# Editing a minibinder against a heavy-metal-associated domain protein

The target was a heavy-metal-associated domain-containing protein from Balneolaceae, possibly a single domain of it.

Target sequence: MGSIEVYKTDVEDRVTAKSIVDTIRQSLPNCNPSFDLEDCDKVLRVESLNDEINESKIRNILQDYGYHMENLP

Starting binder sequence: NMILDMLRRRIAEARNSEEFMELLMLFAKLRKLIPPENREEYEELHREARDRGQAHLREEMAQQQQQQAAGGGGAQQQ

In silico complex, binder last:
Amino acid sequence: MGSIEVYKTDVEDRVTAKSIVDTIRQSLPNCNPSFDLEDCDKVLRVESLNDEINESKIRNILQDYGYHMENLP
Amino acid sequence: NMILDMLRRRIAEARNSEEFMELLMLFAKLRKLIPPENREEYEELHREARDRGQAHLREEMAQQQQQQAAGGGGAQQQ
């Protein structure tokens, strides 16, 4: 079955969020990432069909943009 | 300071939200190469790129909505 992970980030703007989504899709083509910036938690949701989510690679992508990512409980 | 000069040129050349999204990707790739004395200017350029990219995206979404509301222009033929 597929996987869903949700992360808290400090990404604030839509254009940065879309740029990060494009980068994740290029690096992890089986993942479907999306940001929810309406909440104060600024959540990144990643869905992957039939694959484990490569959290380390996603965290590295955000770090290159200057942003942090942490797991939500 | 050649990295900052190149980024400045790219900001001036970018014309739509997609080009700014690609430019933000370039900012990310180069972030580790910015020396401490240039970090303040890098962050200013980064903020400018984000702000202009957001403005373009907002305008493009408004244009898309306006075009959909116009119904595709079929009433022109009579």
């Amino acid at each position: 079955m597929g996987s869903i992970e949700v992360y808290k980030t400090d990404v604030e703007d839509r254009v940065t969020a879309k740029s990060i989504v494009d980068t994740i899709r290029q690096s992890l083509p089986n993942c479907n990432p999306s940001f929810d910036l309406e909440d104060c938690d600024k959540v990144l949701r990643v869905e992957s069909l039939n694959d484990e989510i490569n959290e380390s690679k996603i965290r590295n992508i955000l770090q290159d943009y200057g942003y942090h990512m942490e797991n939500l409980p | 300071n050649m990295i900052l000069d190149m980024l400045r040129r790219r900001i001036a050349e970018a014309r739509n939200s997609e080009e700014f999204m690609e430019l933000l990707m370039l900012f990310a790739k180069l972030r580790k190469l910015i020396p401490p004395e240039n970090r303040e200017e890098y962050e200013e350029l980064h903020r400018e790129a984000r702000d202009r990219g957001q403005a373009h995206l907002r305008e493009e979404m408004a244009q898309q909505q306006q075009q959909q509301a116009a119904g595709g222009g079929g009433a022109q033929q009579q």

All structures and binding outcomes described here were computed predictions, with no measured affinities behind them.

## 1. Leucine 57 to lysine

Following the edit of binder leucine 57 to lysine, predicted affinity decreased relative to the parent, meaning the best design so far, here the starting sequence. Leu57, on helix 3, had only grazed target Arg14 and Lys18, and the mutant could not be placed reliably on the target. A new positive charge beside these positive side chains probably caused repulsion. The edit was dropped.

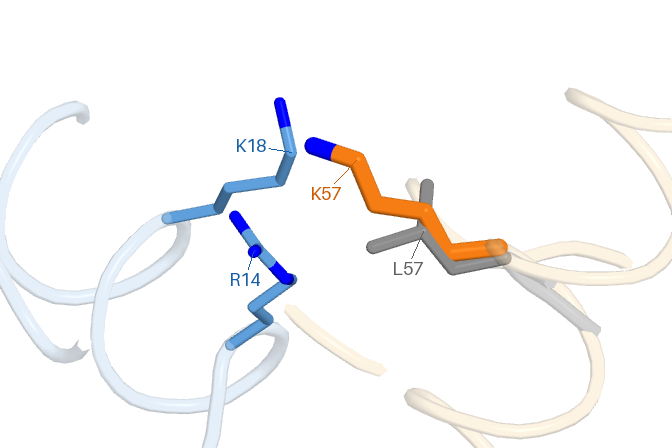
Leucine 57 to lysine, overlaid on the parent's pose, with the old side chain in gray, the new one in orange and target Arg14 and Lys18 in blue. The close-ups each come from a single predicted structure, whose polar contacts are dashed; the text goes by what most predictions agree on, which may be fewer bonds.

## 2. Methionine 25 to valine

With binder methionine 25 changed to valine, predicted binding suffered. Met25, on helix 2, had lightly touched target Ser19, Thr23, Gln26 and Tyr65, whereas the mutant had no dependable pose. Such faint contacts explain little, although valine branches close to the backbone and may have sat awkwardly in the helix. The parent was kept.

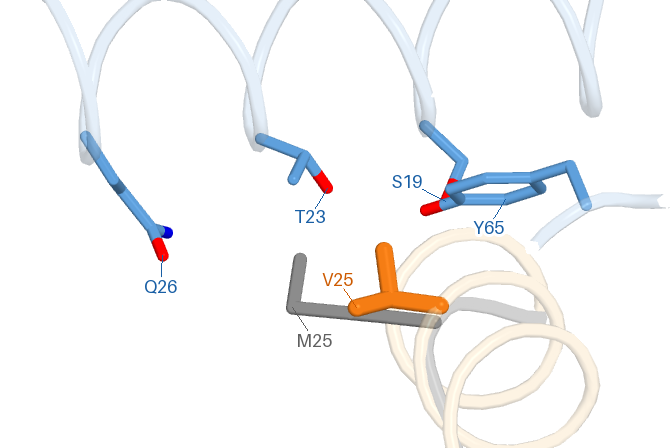
Methionine 25 to valine, overlaid on the parent's pose, with target Ser19, Thr23, Gln26 and Tyr65.

## 3. Alanine 28 to asparagine

The binder was modified by changing alanine 28 to asparagine, and its computed affinity fell. Ala28, on helix 2, had rested against target Asp64 and Tyr65. No convincing complex emerged for the mutant, perhaps because a space suited to a methyl group could not accept a larger, polar amide. Alanine stayed.

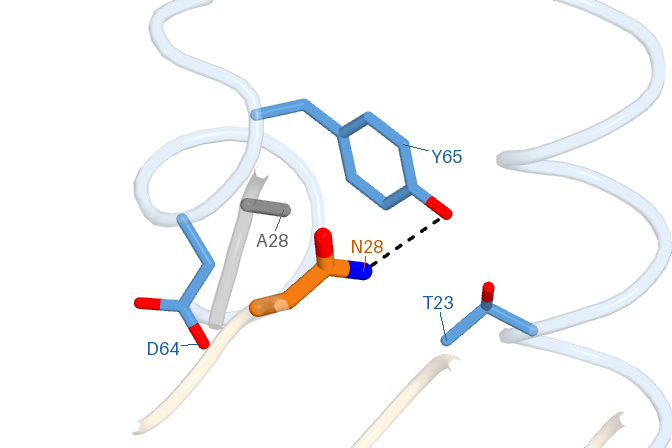
Alanine 28 to asparagine, with target Thr23, Asp64 and Tyr65.

## 4. Leucine 24 to glutamine

Following the edit of binder leucine 24 to glutamine, the complex was predicted to be less stable. Leu24, on helix 2, had packed against target Val15 and Thr16, and with glutamine the binder's placement became uncertain. The methyl groups of valine and threonine suit a hydrophobic partner, while an amide would probably shed water there for little return. The edit was discarded.

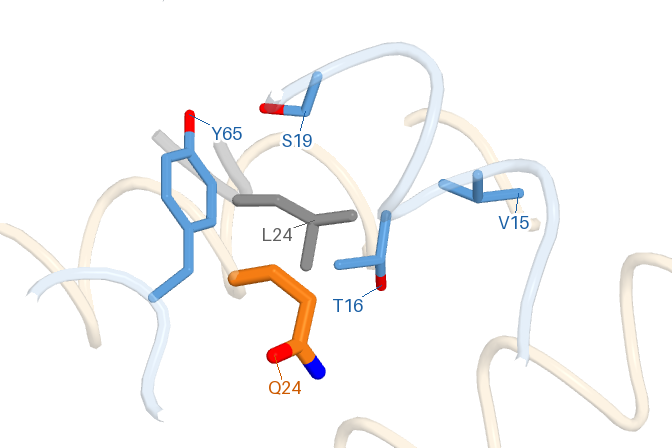
Leucine 24 to glutamine, with target Val15, Thr16, Ser19 and Tyr65.

## 5. Arginine 31 to serine

The arginine 31 to serine mutant was a worse predicted binder than the parent. Binder Arg31, on helix 2, had lain against Gly66 in a target loop, and the mutant gave no trustworthy pose. Serine was probably too short to span the same gap, and arginine was retained.

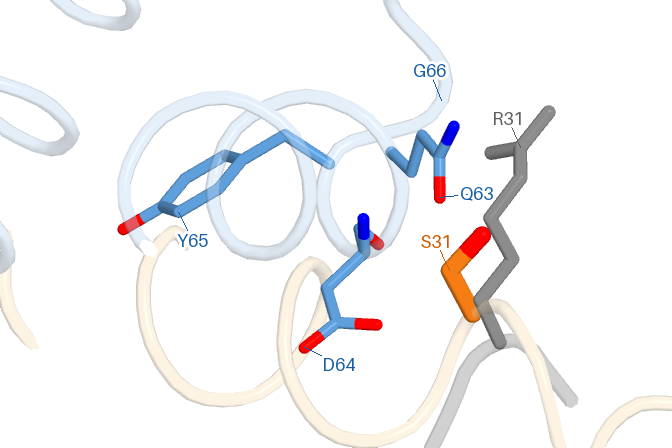
Arginine 31 to serine, overlaid on the parent's pose, with target Gln63, Asp64, Tyr65 and Gly66.

## 6. Leucine 24 to alanine

For binder leucine 24 to alanine, modelled binding was lower. Where leucine had covered target Val15 and Thr16, the mutant had no reliable arrangement to inspect. Alanine is nonpolar and favors helices, so together with the glutamine result this suggested that the position needed bulk as well as hydrophobicity. Leucine stayed.

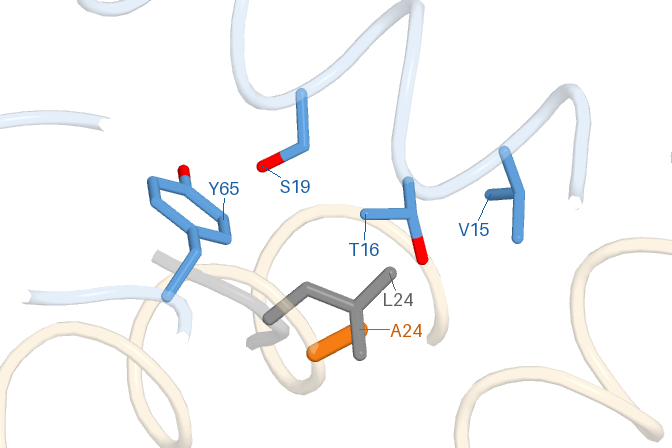
Leucine 24 to alanine, overlaid on the parent's pose, with target Val15, Thr16, Ser19 and Tyr65.

## 7. Glycine 53 to aspartate

Predicted affinity after the edit of binder glycine 53 to aspartate decreased against the parent. Gly53, on helix 3, had just brushed target Val15, and the mutant's binding mode was unresolved. Aspartate may have crowded that approach while bringing a charge next to a hydrophobic side chain. It was not carried forward.

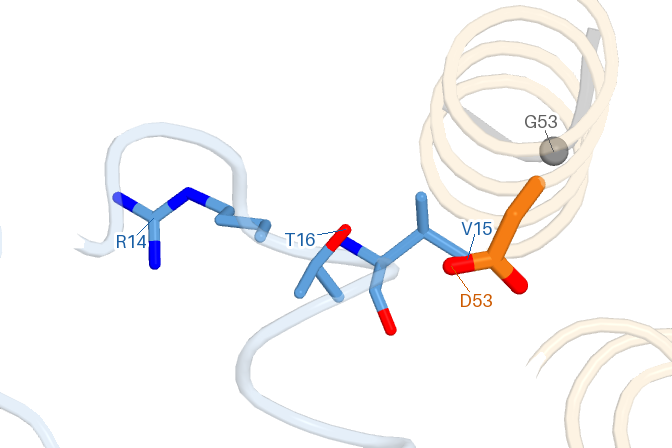
Glycine 53 to aspartate, overlaid on the parent's pose, with target Arg14, Val15 and Thr16.

## 8. Arginine 31 to glutamine

When binder arginine 31 was changed to glutamine, computed binding suffered. Arginine had reached target Gly66, but the mutant could not be positioned with confidence. Glutamine is longer than serine, yet shorter than arginine and neutral, so either reach or positive charge may have been missing. The parent stood.

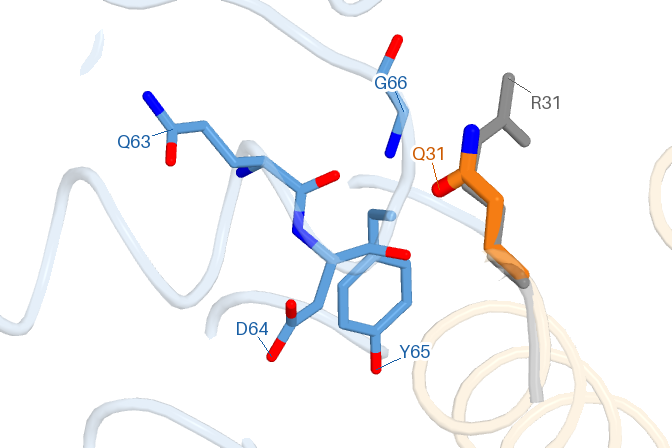
Arginine 31 to glutamine, overlaid on the parent's pose, with target Gln63, Asp64, Tyr65 and Gly66.

## 9. Glycine 53 to tyrosine

The binder was altered from glycine 53 to tyrosine, and its expected affinity fell. Glycine's glancing contact with target Val15 gave way to an uncertain pose. Since both a small acid and a large aromatic fared worse, lack of room was a plausible shared cause. Glycine was kept.

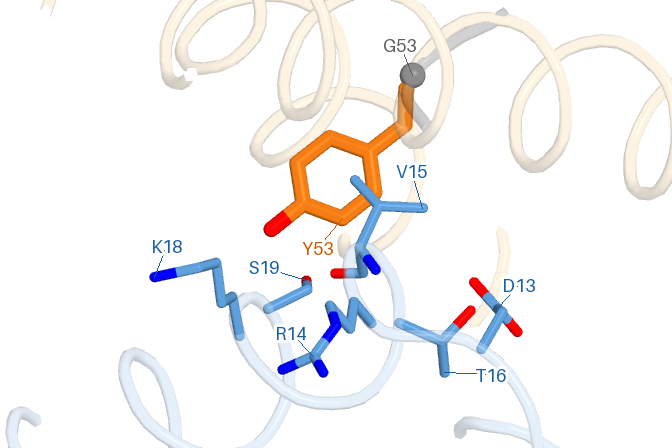
Glycine 53 to tyrosine, overlaid on the parent's pose, with target Asp13, Arg14, Val15, Thr16, Lys18 and Ser19.

## 10. Glutamine 54 to asparagine

Following the edit of binder glutamine 54 to asparagine, the complex was predicted to be far more stable. Gln54, on helix 3, had packed against target Asp13 and Val15 and hydrogen-bonded to the backbone of Arg14. Asn54 preserved those interactions and added hydrogen bonds to target Asp13 and the Val15 backbone.

Asparagine carries the same amide on a chain one methylene shorter, which probably placed it better and left less flexibility to lose on binding. Elsewhere, binder Arg31 lost its packing with target Gly66, as did binder Arg50 with target Asp13, apparently an affordable cost. This mutant became the parent.

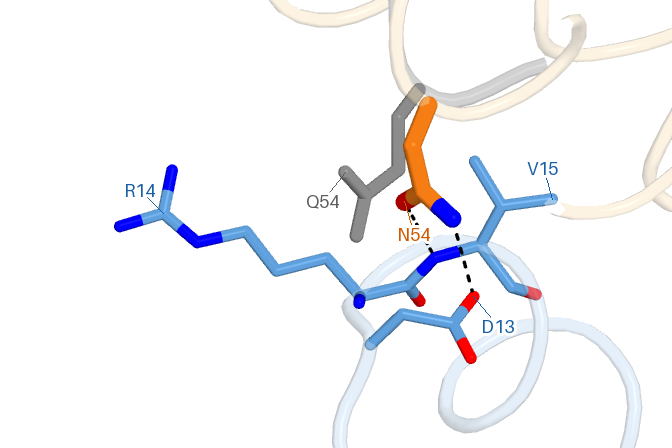
Glutamine 54 to asparagine, with target Asp13, Arg14 and Val15.

## 11. Methionine 25 to glycine

The methionine 25 to glycine mutant was a better predicted binder than the parent. In that parent, binder Met25 had leaned on target Gln26, whereas Gly25 only skimmed target Ser19 and Tyr65. Binder Met61 also lost its packing against target Arg14.

These contacts did not explain the gain, and glycine usually destabilizes a helix. Removing the side chain may have let helix 2 settle closer in a way valine could not, though valine was tried in a different parent. Gly25 was carried forward with Asn54.

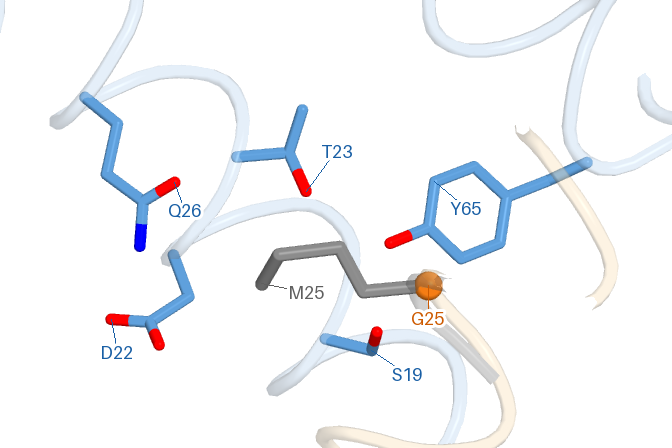
Methionine 25 to glycine, with target Ser19, Asp22, Thr23, Gln26 and Tyr65.

## 12. Arginine 31 to leucine

For binder arginine 31 to leucine, predicted binding was lower. In this parent Arg31 had packed against target Asp64, while leucine made only marginal contact with Gln63 and Asp64. New packing between binder Met21 and target Asp22 did not compensate. As with serine and glutamine, the likely loss was a long, positive side chain near an acidic residue. Arginine stayed.

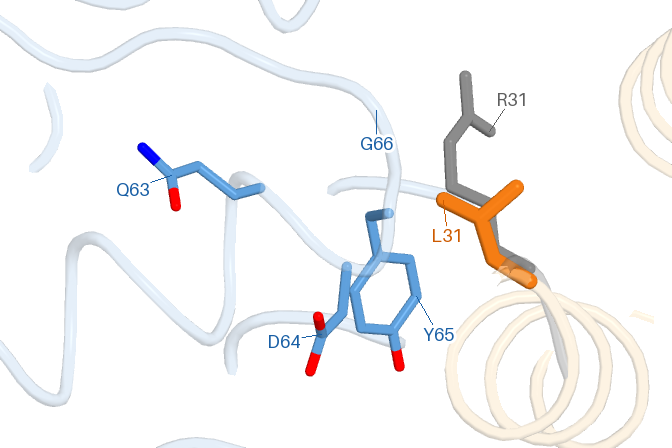
Arginine 31 to leucine, with target Gln63, Asp64, Tyr65 and Gly66.

## 13. Leucine 24 to alanine

After binder leucine 24 was changed to alanine, now alongside Gly25 and Asn54, computed affinity decreased relative to the parent. Leucine's packing against target Val15 and Thr16 was replaced by faint contact with Ser19 and Tyr65. Binder Arg50 gained a hydrogen bond to target Tyr67, but that apparently could not offset the missing hydrophobic contact. The edit was dropped.

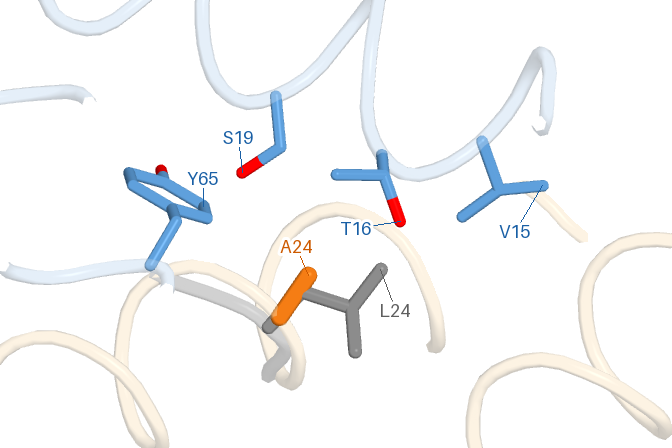
Leucine 24 to alanine, with target Val15, Thr16, Ser19 and Tyr65.

## 14. Methionine 21 to valine

With binder methionine 21 changed to valine, predicted binding improved. Met21, on helix 2, had lain against target Lys18 and Ser19, with a backbone hydrogen bond to Ser19. Val21 kept all of this and also packed against target Val15. Its compact, branched shape probably fitted that hydrophobic surface with less ordering than flexible methionine required. This mutant became the parent.

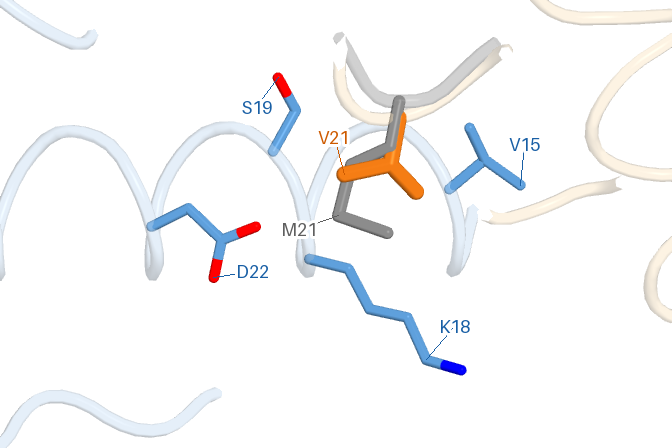
Methionine 21 to valine, with target Val15, Lys18, Ser19 and Asp22.

## 15. Methionine 61 to isoleucine

The binder was modified from methionine 61 to isoleucine, and its modelled affinity held about steady. Met61, on helix 3, was back against target Arg14 in this parent, whereas isoleucine scarcely reached it. That contact therefore seemed to contribute little. The parent was retained.

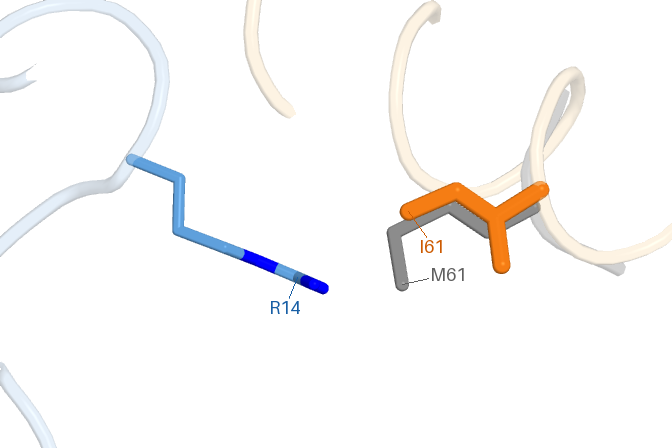
Methionine 61 to isoleucine, with target Arg14.

## 16. Leucine 57 to phenylalanine

Following the edit of binder leucine 57 to phenylalanine, the complex was predicted to be about equally stable. Leu57 had packed against target Arg14 and Val15, and Phe57 against Arg14 alone. An aromatic ring can lie favorably along arginine, which may have balanced the lost contact without the repulsion suspected for lysine. Leucine was kept.

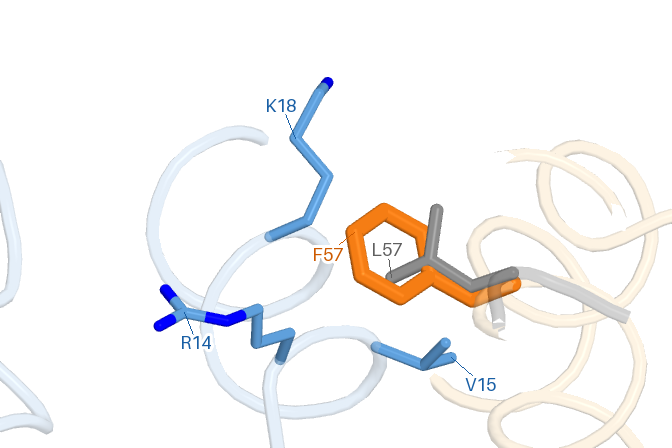
Leucine 57 to phenylalanine, with target Arg14, Val15 and Lys18.

## The final design and what the target wants

The best design combined glutamine 54 to asparagine, methionine 25 to glycine and methionine 21 to valine. It was predicted to bind far better than the start, with a confidently modelled interface.

Final binder sequence: NMILDMLRRRIAEARNSEEFVELLGLFAKLRKLIPPENREEYEELHREARDRGNAHLREEMAQQQQQQAAGGGGAQQQ

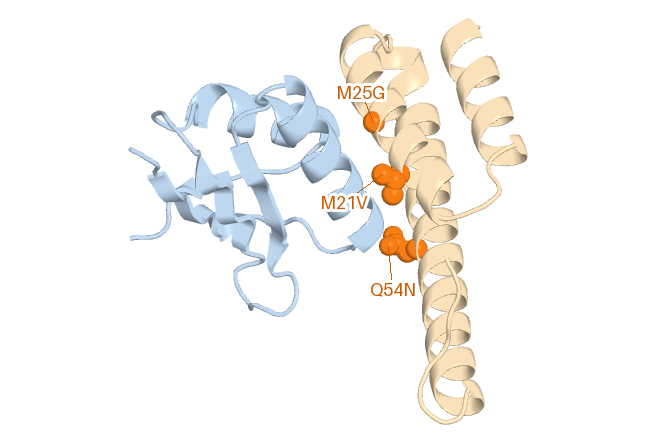
The final complex, with the target in pale blue, the binder in pale orange and the side chains that differ from the start as orange spheres.

The predictions favored a binder that surrounded target Val15 with nonpolar contacts and hydrogen-bonded beside it. On binder helix 3, that meant the short amide of Asn54, bonded to target Asp13 and the Val15 backbone, with glycine at 53. Binder positions 57 and 61, against target Arg14, each tolerated another hydrophobic residue.

On binder helix 2, the predictions favored compact Val21 and bulky, nonpolar Leu24, followed by Gly25, whose backbone hydrogen-bonded to target Ser19 in the final model. Small Ala28 and long, positive Arg31 met target Asp64, which also formed a salt bridge with binder Lys32, a position never edited.

The predictions argued against shrinking binder Leu24 or making it polar, placing valine at 25, enlarging Ala28 or Gly53, replacing Arg31 with a shorter neutral residue, or putting a positive charge at 57.